Q: The target is a PRD domain protein from Lactobacillaceae, and the binder is a 63-residue minibinder.

Target: MKLVVRQIYNNNSALVAVGQDKEAVVQGKGIGFGKRKGDVIDASAATKILYLDDSRVRGQFASLLKNIPIDIVVTVFGAVDRAKSQYHLQLLNYVYITLTDHVFQMYQRLMAGRYQPSVVPDIHERYPVEYQVAQDTLAAINTSLNVQFPQAEVKSLALHFINAQGEENDDEAQADTSVDMVSVVNDTVKAVFKEYHIQRNVANQNYFDRLMIHLQYMVERVKENAQDAEPLGADIYQEYRQKFPHSYGIASEISQQLEQRLHVQLTENERLYFIIHIQRLIHENDVQK

Starting binder: SKRELRKELRKVIKAYSKNYDDYTEAMKKASEEEREKLYEEYMETNDKYIEQIESLQEQIRAA

Structure prediction before any mutation:
């Protein structure tokens, strides 16, 4: 099988065309050495081939590969593919990007001597499959990158799989499709954040991911009538509403859309929690050095 | 108990709000050299309160 070079990343990896409409990343010892755009690589020289089938990810993927070691990318993509094929998770394609960025950040902090274990909550009782996937993913990361990240990272890896569950944006309509709560939460937040120019980035990704899992947890509890309805106090909610009006506006829009689409009612405590987390994201985005 | 945990959560949320007030007031009077340090201290304290809030909410849910 003949692979036509689109871009050489280094001596051991390249972006190639496979036929007319497919692209792939290939990895192999010396596979890019002495090659230029338009040159042909024999597929037998590649030790790994990763096909890029989703055009919506392709542009972001090219940017990702310029800054992240290919071993990390291949390891994460393999883990996501196994989650889909072996564990049957319905994962949105953005997880390839978000999980790769997360693993790269973990790796950079470890190499810089600044690694600290994850502090996210342990929710494996609610998401046993996703925690098993995360366990397998952590094992693959440690083996492939020759590092020893601790078991505490299973929790953060699991959040990426939990947060990314849902259907594709341009799904075919189905007459009797049940509303997927995870997908509704993800789509709602994505739409509102796009309107307010809030993007997941290196600086905010941990807080972005924590917000997403807490939103899904909260909506699940509301759907099951398991909310903690005990108010913290209307005075606190009104203080935050007045103090953080921009964050309140964003939180209110998300809350209103979730309430409408899922036929639920959020408490003042839940809305207060939204204001706090959105304020953290906005503050990081607004302050540049 | 849940009641004690909620009392503590309310306390941390009030502290979060006060930390923002103290930061914004300090920034009105800060020199350019002081602003970076004030921001870093604010963000560190802010993140600590958010982690406490998350931990307390998890404990309340588990109780």
């Amino acid at each position: 099988m003949k692979l036509v070079v689109r871009q050489i990343y280094n001596n051991n990896s390249a972006l190639v065309a496979v036929g007319q409409d497919k692209e792939a990343v290939v990895q192999g010892k010396g596979i890019g050495f002495g090659k230029r755009k338009g040159d042909v690589i024999d597929a037998s020289a590649a030790t790994k081939i990763l096909y890029l089938d989703d055009s919506r990810v392709r542009g972001q993927f090219a940017s990702l590969l310029k800054n992240i070691p290919i071993d990390i990318v291949v390891t994460v993509f393999g883990a996501v593919d196994r989650a889909k094929s072996q564990y049957h998770l319905q994962l949105l394609n953005y997880v390839y990007i978000t999980l790769t960025d997360h693993v790269f950040q973990m790796y950079q902090r470890l190499m810089a001597g600044r690694y600290q274990p994850s502090v996210v909550p342990d929710i494996h009782e609610r998401y046993p499959v996703e925690y098993q996937v995360a366990q397998d993913t952590l094992a693959a990361i440690n083996t492939s990158l020759n590092v020893q990240f601790p078991q505490a990272e299973v929790k953060s890896l699991a959040l990426h799989f939990i947060n990314a569950q849902g259907e594709e944006n341009d799904d075919e309509a189905q007459a009797d499709t049940s509303v997927d709560m995870v997908s509704v939460v993800n789509d709602t937040v994505k739409a509102v954040f796009k309107e307010y120019h809030i993007q997941r980035n290196v600086a905010n990704q941990n807080y972005f991911d924590r917000l997403m899992i807490h939103l899904q947890y909260m909506v699940e509890r509301v759907k099951e009538n398991a909310q903690d309805a005990e108010p913290l106090g209307a005075d606190i909610y009104q203080e935050y509403r007045q103090k953080f009006p921009h964050s309140y506006g964003i939180a209110s829009e998300i809350s209103q859309q979730l309430e409408q689409r899922l036929h639920v009612q959020l408490t003042e405590n839940e809305r207060l929690y939204f204001i706090i987390h959105i304020q953290r994201l906005i503050h990081e985005n607004d302050v540049q050095k | 108990s849940k009641r004690e945990l909620r009392k503590e959560l309310r306390k941390v949320i009030k502290a979060y709000s006060k930390n923002y007030d103290d930061y914004t007031e300090a920034m009105k009077k800060a020199s350019e050299e002081e602003r970076e340090k004030l921001y870093e201290e604010y963000m560190e304290t802010n993140d600590k309160y958010i982690e406490q809030i998350e931990s307390l909410q998890e404990q309340i849910r588990a109780a």

Where do they meet?

A: The binder's two helices lie across a mostly helical site, with hydrophobic target residues such as Leu232, Tyr240 and Ile276 among charged ones such as Arg221, Asp235 and Arg280. Residues numbered above 63 always belong to the target. All structures and effects here are computed, not measured.

Q: What's the predicted binding verdict on R10Y, D47S, E54K and E58D together?

A: Much weaker binding, with no reliable pose. The substitutions remove Arg10's salt bridge to target Asp235 and Asp47's to Arg280, and reverse the charge of Glu54 beside His214. Lost charge pairing is a plausible cause, but no single change can be blamed.

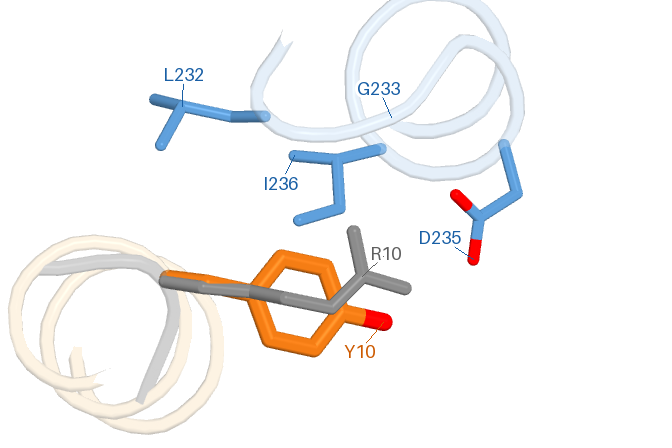
R10Y overlaid on the earlier pose near Leu232 and Asp235, with the old side chain gray, the new one orange and target residues blue. Each close-up shows one of several predicted models, with close polar atoms joined by dashes; the description keeps to bonds found in a majority of the models.

Q: Briefly: S17A and binding?

A: No real effect is predicted. Ser17's side chain hydrogen-bonds to target Glu239 and Lys243, while alanine simply rests against Tyr240 and Lys243, so those bonds seem dispensable. The starting design stays the running best.

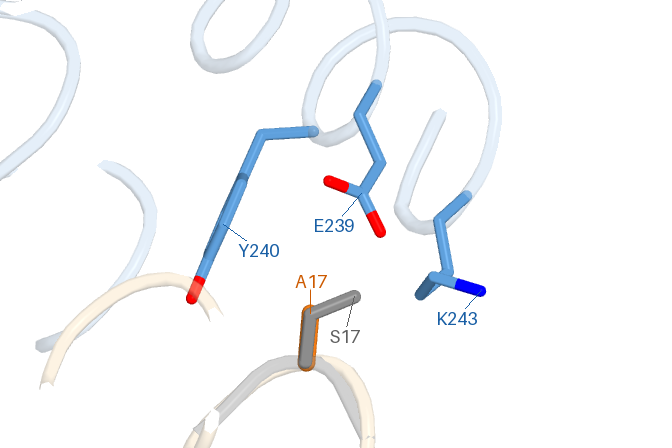
S17A beside target Glu239, Tyr240 and Lys243.

Q: True or false: relative to the running best, R10E, Y20D, Q57R and E58N would favor binding.

A: False; predicted binding is far weaker, again without a trustworthy pose. Glu10 would put an acid near target Asp235, Asp20 removes a ring lying against Lys243 and Phe244, and Arg57 brings a charge to Tyr273. Both rejected multiple variants lose Arg10, which is suggestive but not conclusive.

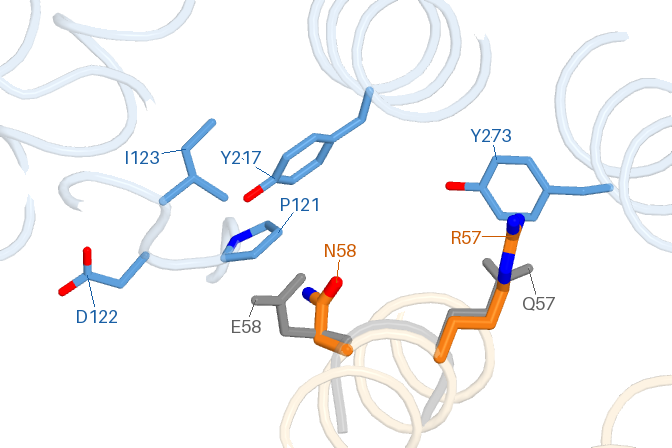
Q57R and E58N overlaid on the earlier pose, with target Tyr217 and Tyr273.

Q: Statement: E51Q would impair recognition of the target. True?

A: Not true; predicted recognition stays steady. Glu51 only grazes target Arg210, and glutamine just brushes Arg210 and Gln105, so there is probably little at stake. It isn't kept.

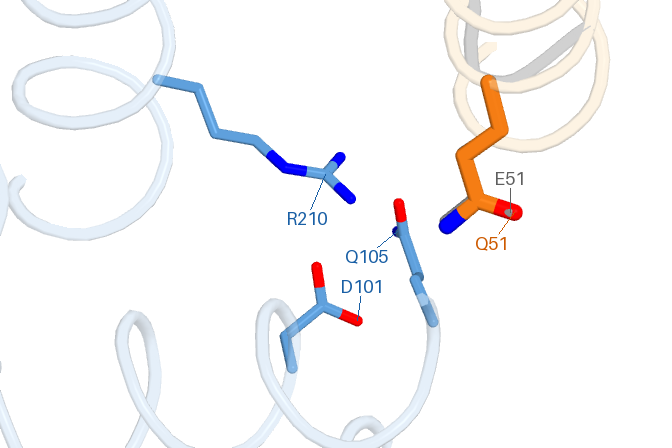
E51Q near target Gln105 and Arg210.

Q: Does Q57W cost us anything in binding?

A: No, it gains predicted binding. Gln57, on the second helix, lies against target Tyr273. Tryptophan keeps that contact and reaches Leu232 and Asn269, its broad ring probably burying more surface. This variant becomes the running best.

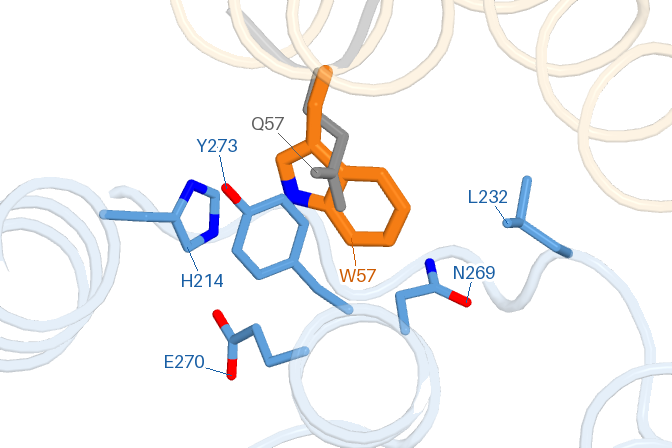
Q57W among target Leu232, Asn269 and Tyr273.

Q: What's the verdict on Y20E?

A: Unfavorable: weaker predicted binding. Tyr20, on the first helix, covers target Lys243 and Phe244, whereas glutamate touches only Phe244 and forms no salt bridge with the lysine. A ring appears to suit this greasy surface better than an acid.

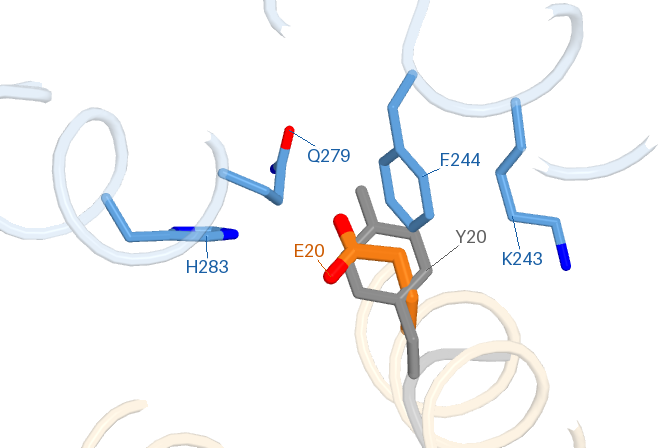
Y20E beside target Lys243 and Phe244.

Q: Briefly: R61H and binding?

A: It improves predicted binding. Arg61, near the second helix's end, sits close to target Arg221, positive against positive. Histidine, usually neutral, nestles against Arg221 and Asp228, likely easing the repulsion. It joins Trp57 in the running best.

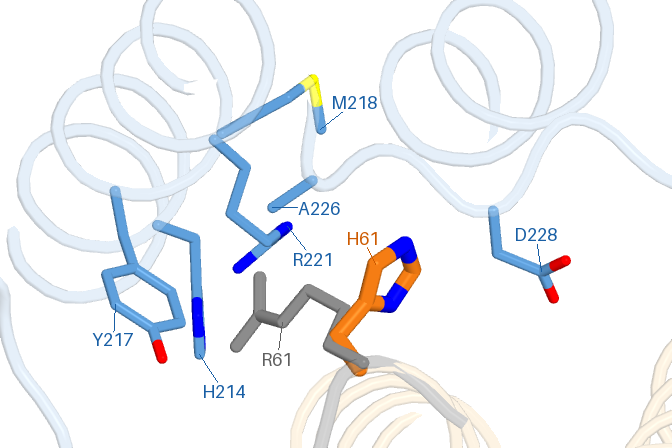
R61H near target Arg221 and Asp228.

Q: True or false: I13F, Y16N, R35W and D47Y together would favor binding.

A: False; predicted binding is about the same, in a shifted pose. Phe13 adds contacts with target Leu232 and Ile236, and Trp35 reaches Gln288 and Lys289. Asn16 trades aromatic packing for a hydrogen bond to Tyr240, and Tyr47 gives up the Arg280 salt bridge. Gains and losses may cancel, and none is carried forward.

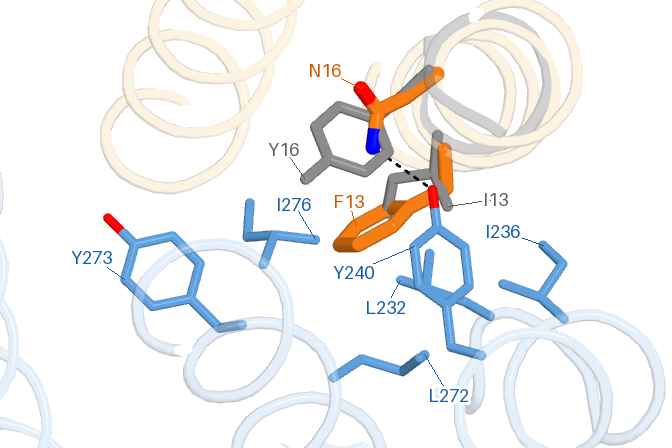
I13F and Y16N with target Ile236, Tyr240 and Ile276.

Q: Statement: R6K would impair recognition. True?

A: Not true; it holds steady in the prediction. Lysine keeps Arg6's salt bridge to target Asp228 and adds one to Glu230, while binder Ile60 and His61 lose touch with Asp228. Either positive residue seems to serve, and Arg6 stays.

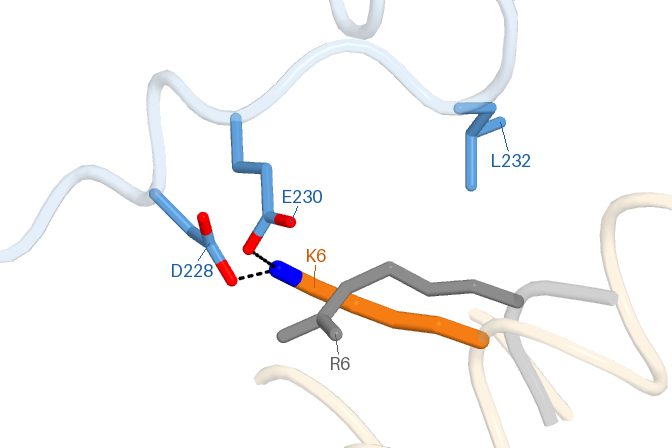
R6K beside target Asp228, Glu230 and Leu232.

Q: Do R10K, K14R, Y39L and Y42R cost us any binding?

A: No cost; predicted binding holds as the pose shifts. Lys10 keeps the hydrogen bond to target Leu232's backbone, and both it and Arg14 pair with Asp235. Leu39 and Arg42 meet Asp286, where the tyrosines lay against His283. Preserving the positive charges may explain the tolerance. The running best is unchanged.

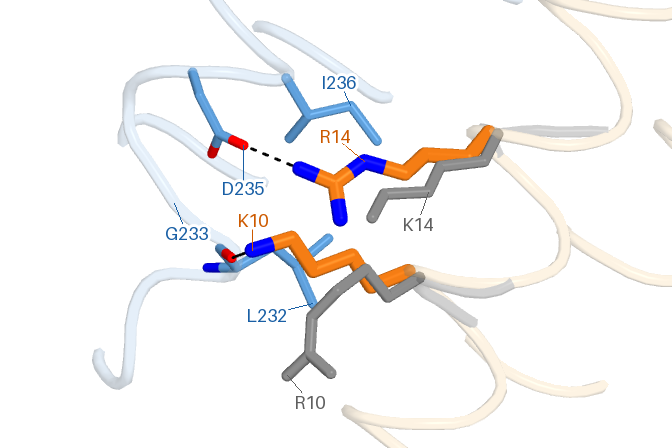
R10K and K14R near target Leu232, Asp235 and Ile236.

Q: What's the verdict on I13L, S17A, Y39D and M43L?

A: Favorable: stronger predicted binding, and all four enter the running best. Leu13 still touches target Tyr240 and Leu272 but exchanges Ile276 for Ile236. Ala17 again drops serine's hydrogen bonds. Asp39 hydrogen-bonds to His283 where tyrosine only leaned on it, and Leu43 keeps methionine's contacts with Arg280 and His283. S17A alone made no difference earlier, so the gain may lie with the others, but it can't be apportioned.

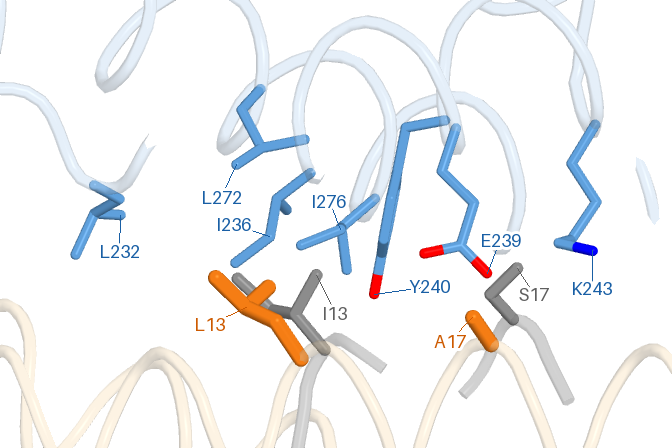
I13L and S17A against target Ile236, Tyr240 and Lys243.

Q: Briefly: R35E and binding?

A: No effect to speak of in the prediction. Arg35 sits near the like-charged target Lys289, and glutamate finds no lasting partner. This position is probably too peripheral to matter, and Arg35 remains.

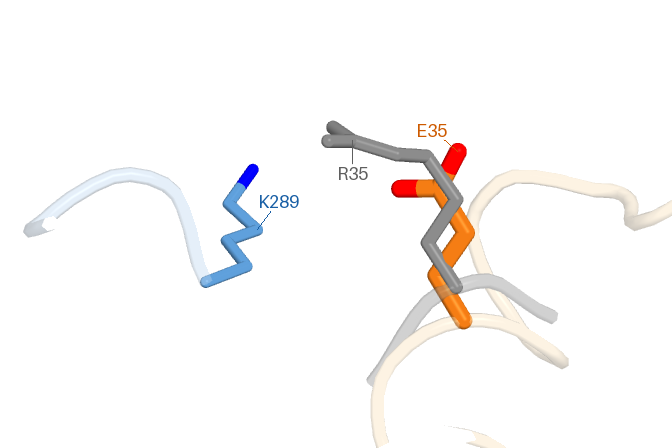
R35E near target Lys289.

Q: True or false: K14Q, A17W, D47F and E54D would favor binding.

A: False; they are predicted to disfavor it. Gln14 loses lysine's contact with target Ile236, and Phe47 swaps the Arg280 salt bridge for packing against Tyr207. Asp54 keeps glutamate's bridge to Arg210 but leaves His214. Bulky Trp17 adds contact with Glu239, yet binder Leu13 and Ile50 lose Leu272 and Ile276. Looser hydrophobic packing may be responsible, though no substitution is isolated.

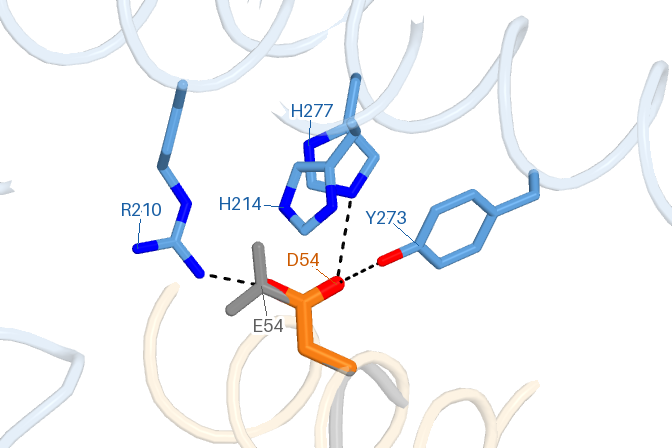
E54D among target Arg210, His214, Tyr273 and His277.

Q: Statement: L9E would impair recognition. True?

A: True, predicted recognition is impaired. Both side chains touch target Leu232, so the contacts alone say little. Putting a charge against a leucine is probably unfavorable, and Leu9 stays.

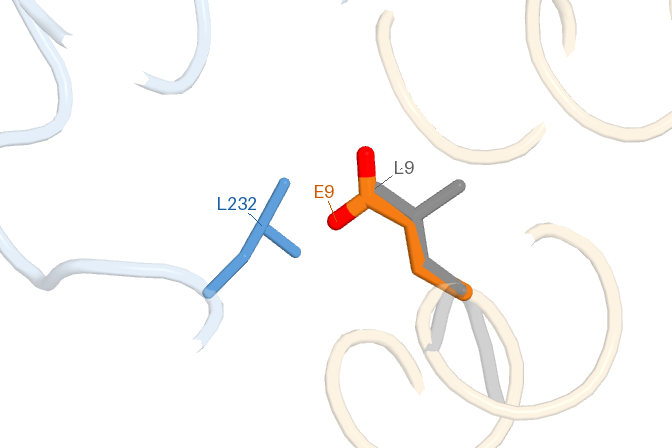
L9E beside target Leu232.

Q: Which design is best overall?

A: The one carrying I13L, S17A, Y39D, M43L, Q57W and R61H, predicted to bind far better than the start.

Final binder: SKRELRKELRKVLKAYAKNYDDYTEAMKKASEEEREKLDEEYLETNDKYIEQIESLWEQIHAA

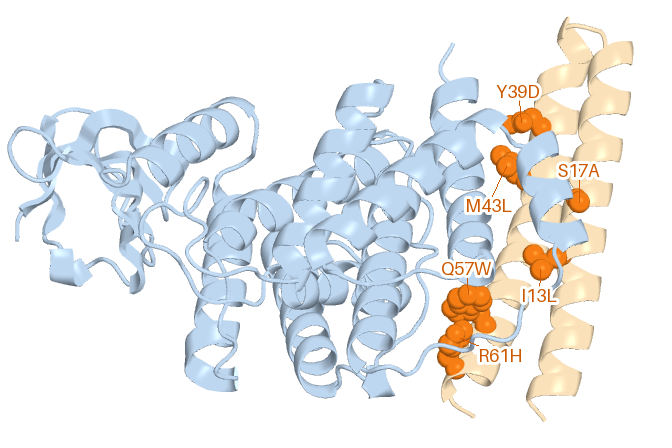
The final complex, with the target pale blue, the binder pale orange and side chains that differ from the start as orange spheres.

Q: What does this target want from a binder?

A: The predictions favor hydrophobic cover from the first helix: Leu9 on target Leu232, Leu13 against Ile236 and Tyr240, and rings at 16 and 20 over Phe244, with a small residue sufficing at 17. Arginine or lysine at 6 and 10 suits the acidic Asp228 and Asp235.

On the second helix, they favor tryptophan at 57 against Tyr273 and histidine at 61 beside Arg221, the two substitutions that help on their own. The best design also has Asp39 and Leu43 at His283, Ile50 and Ile53 on Ile276, and Asp47 and Glu54 paired with Arg280 and Arg210, though their individual worth is untested.

The predictions argue against glutamate at 9 or 20, arginine at 61 and, less certainly, giving up the positive charge at 10.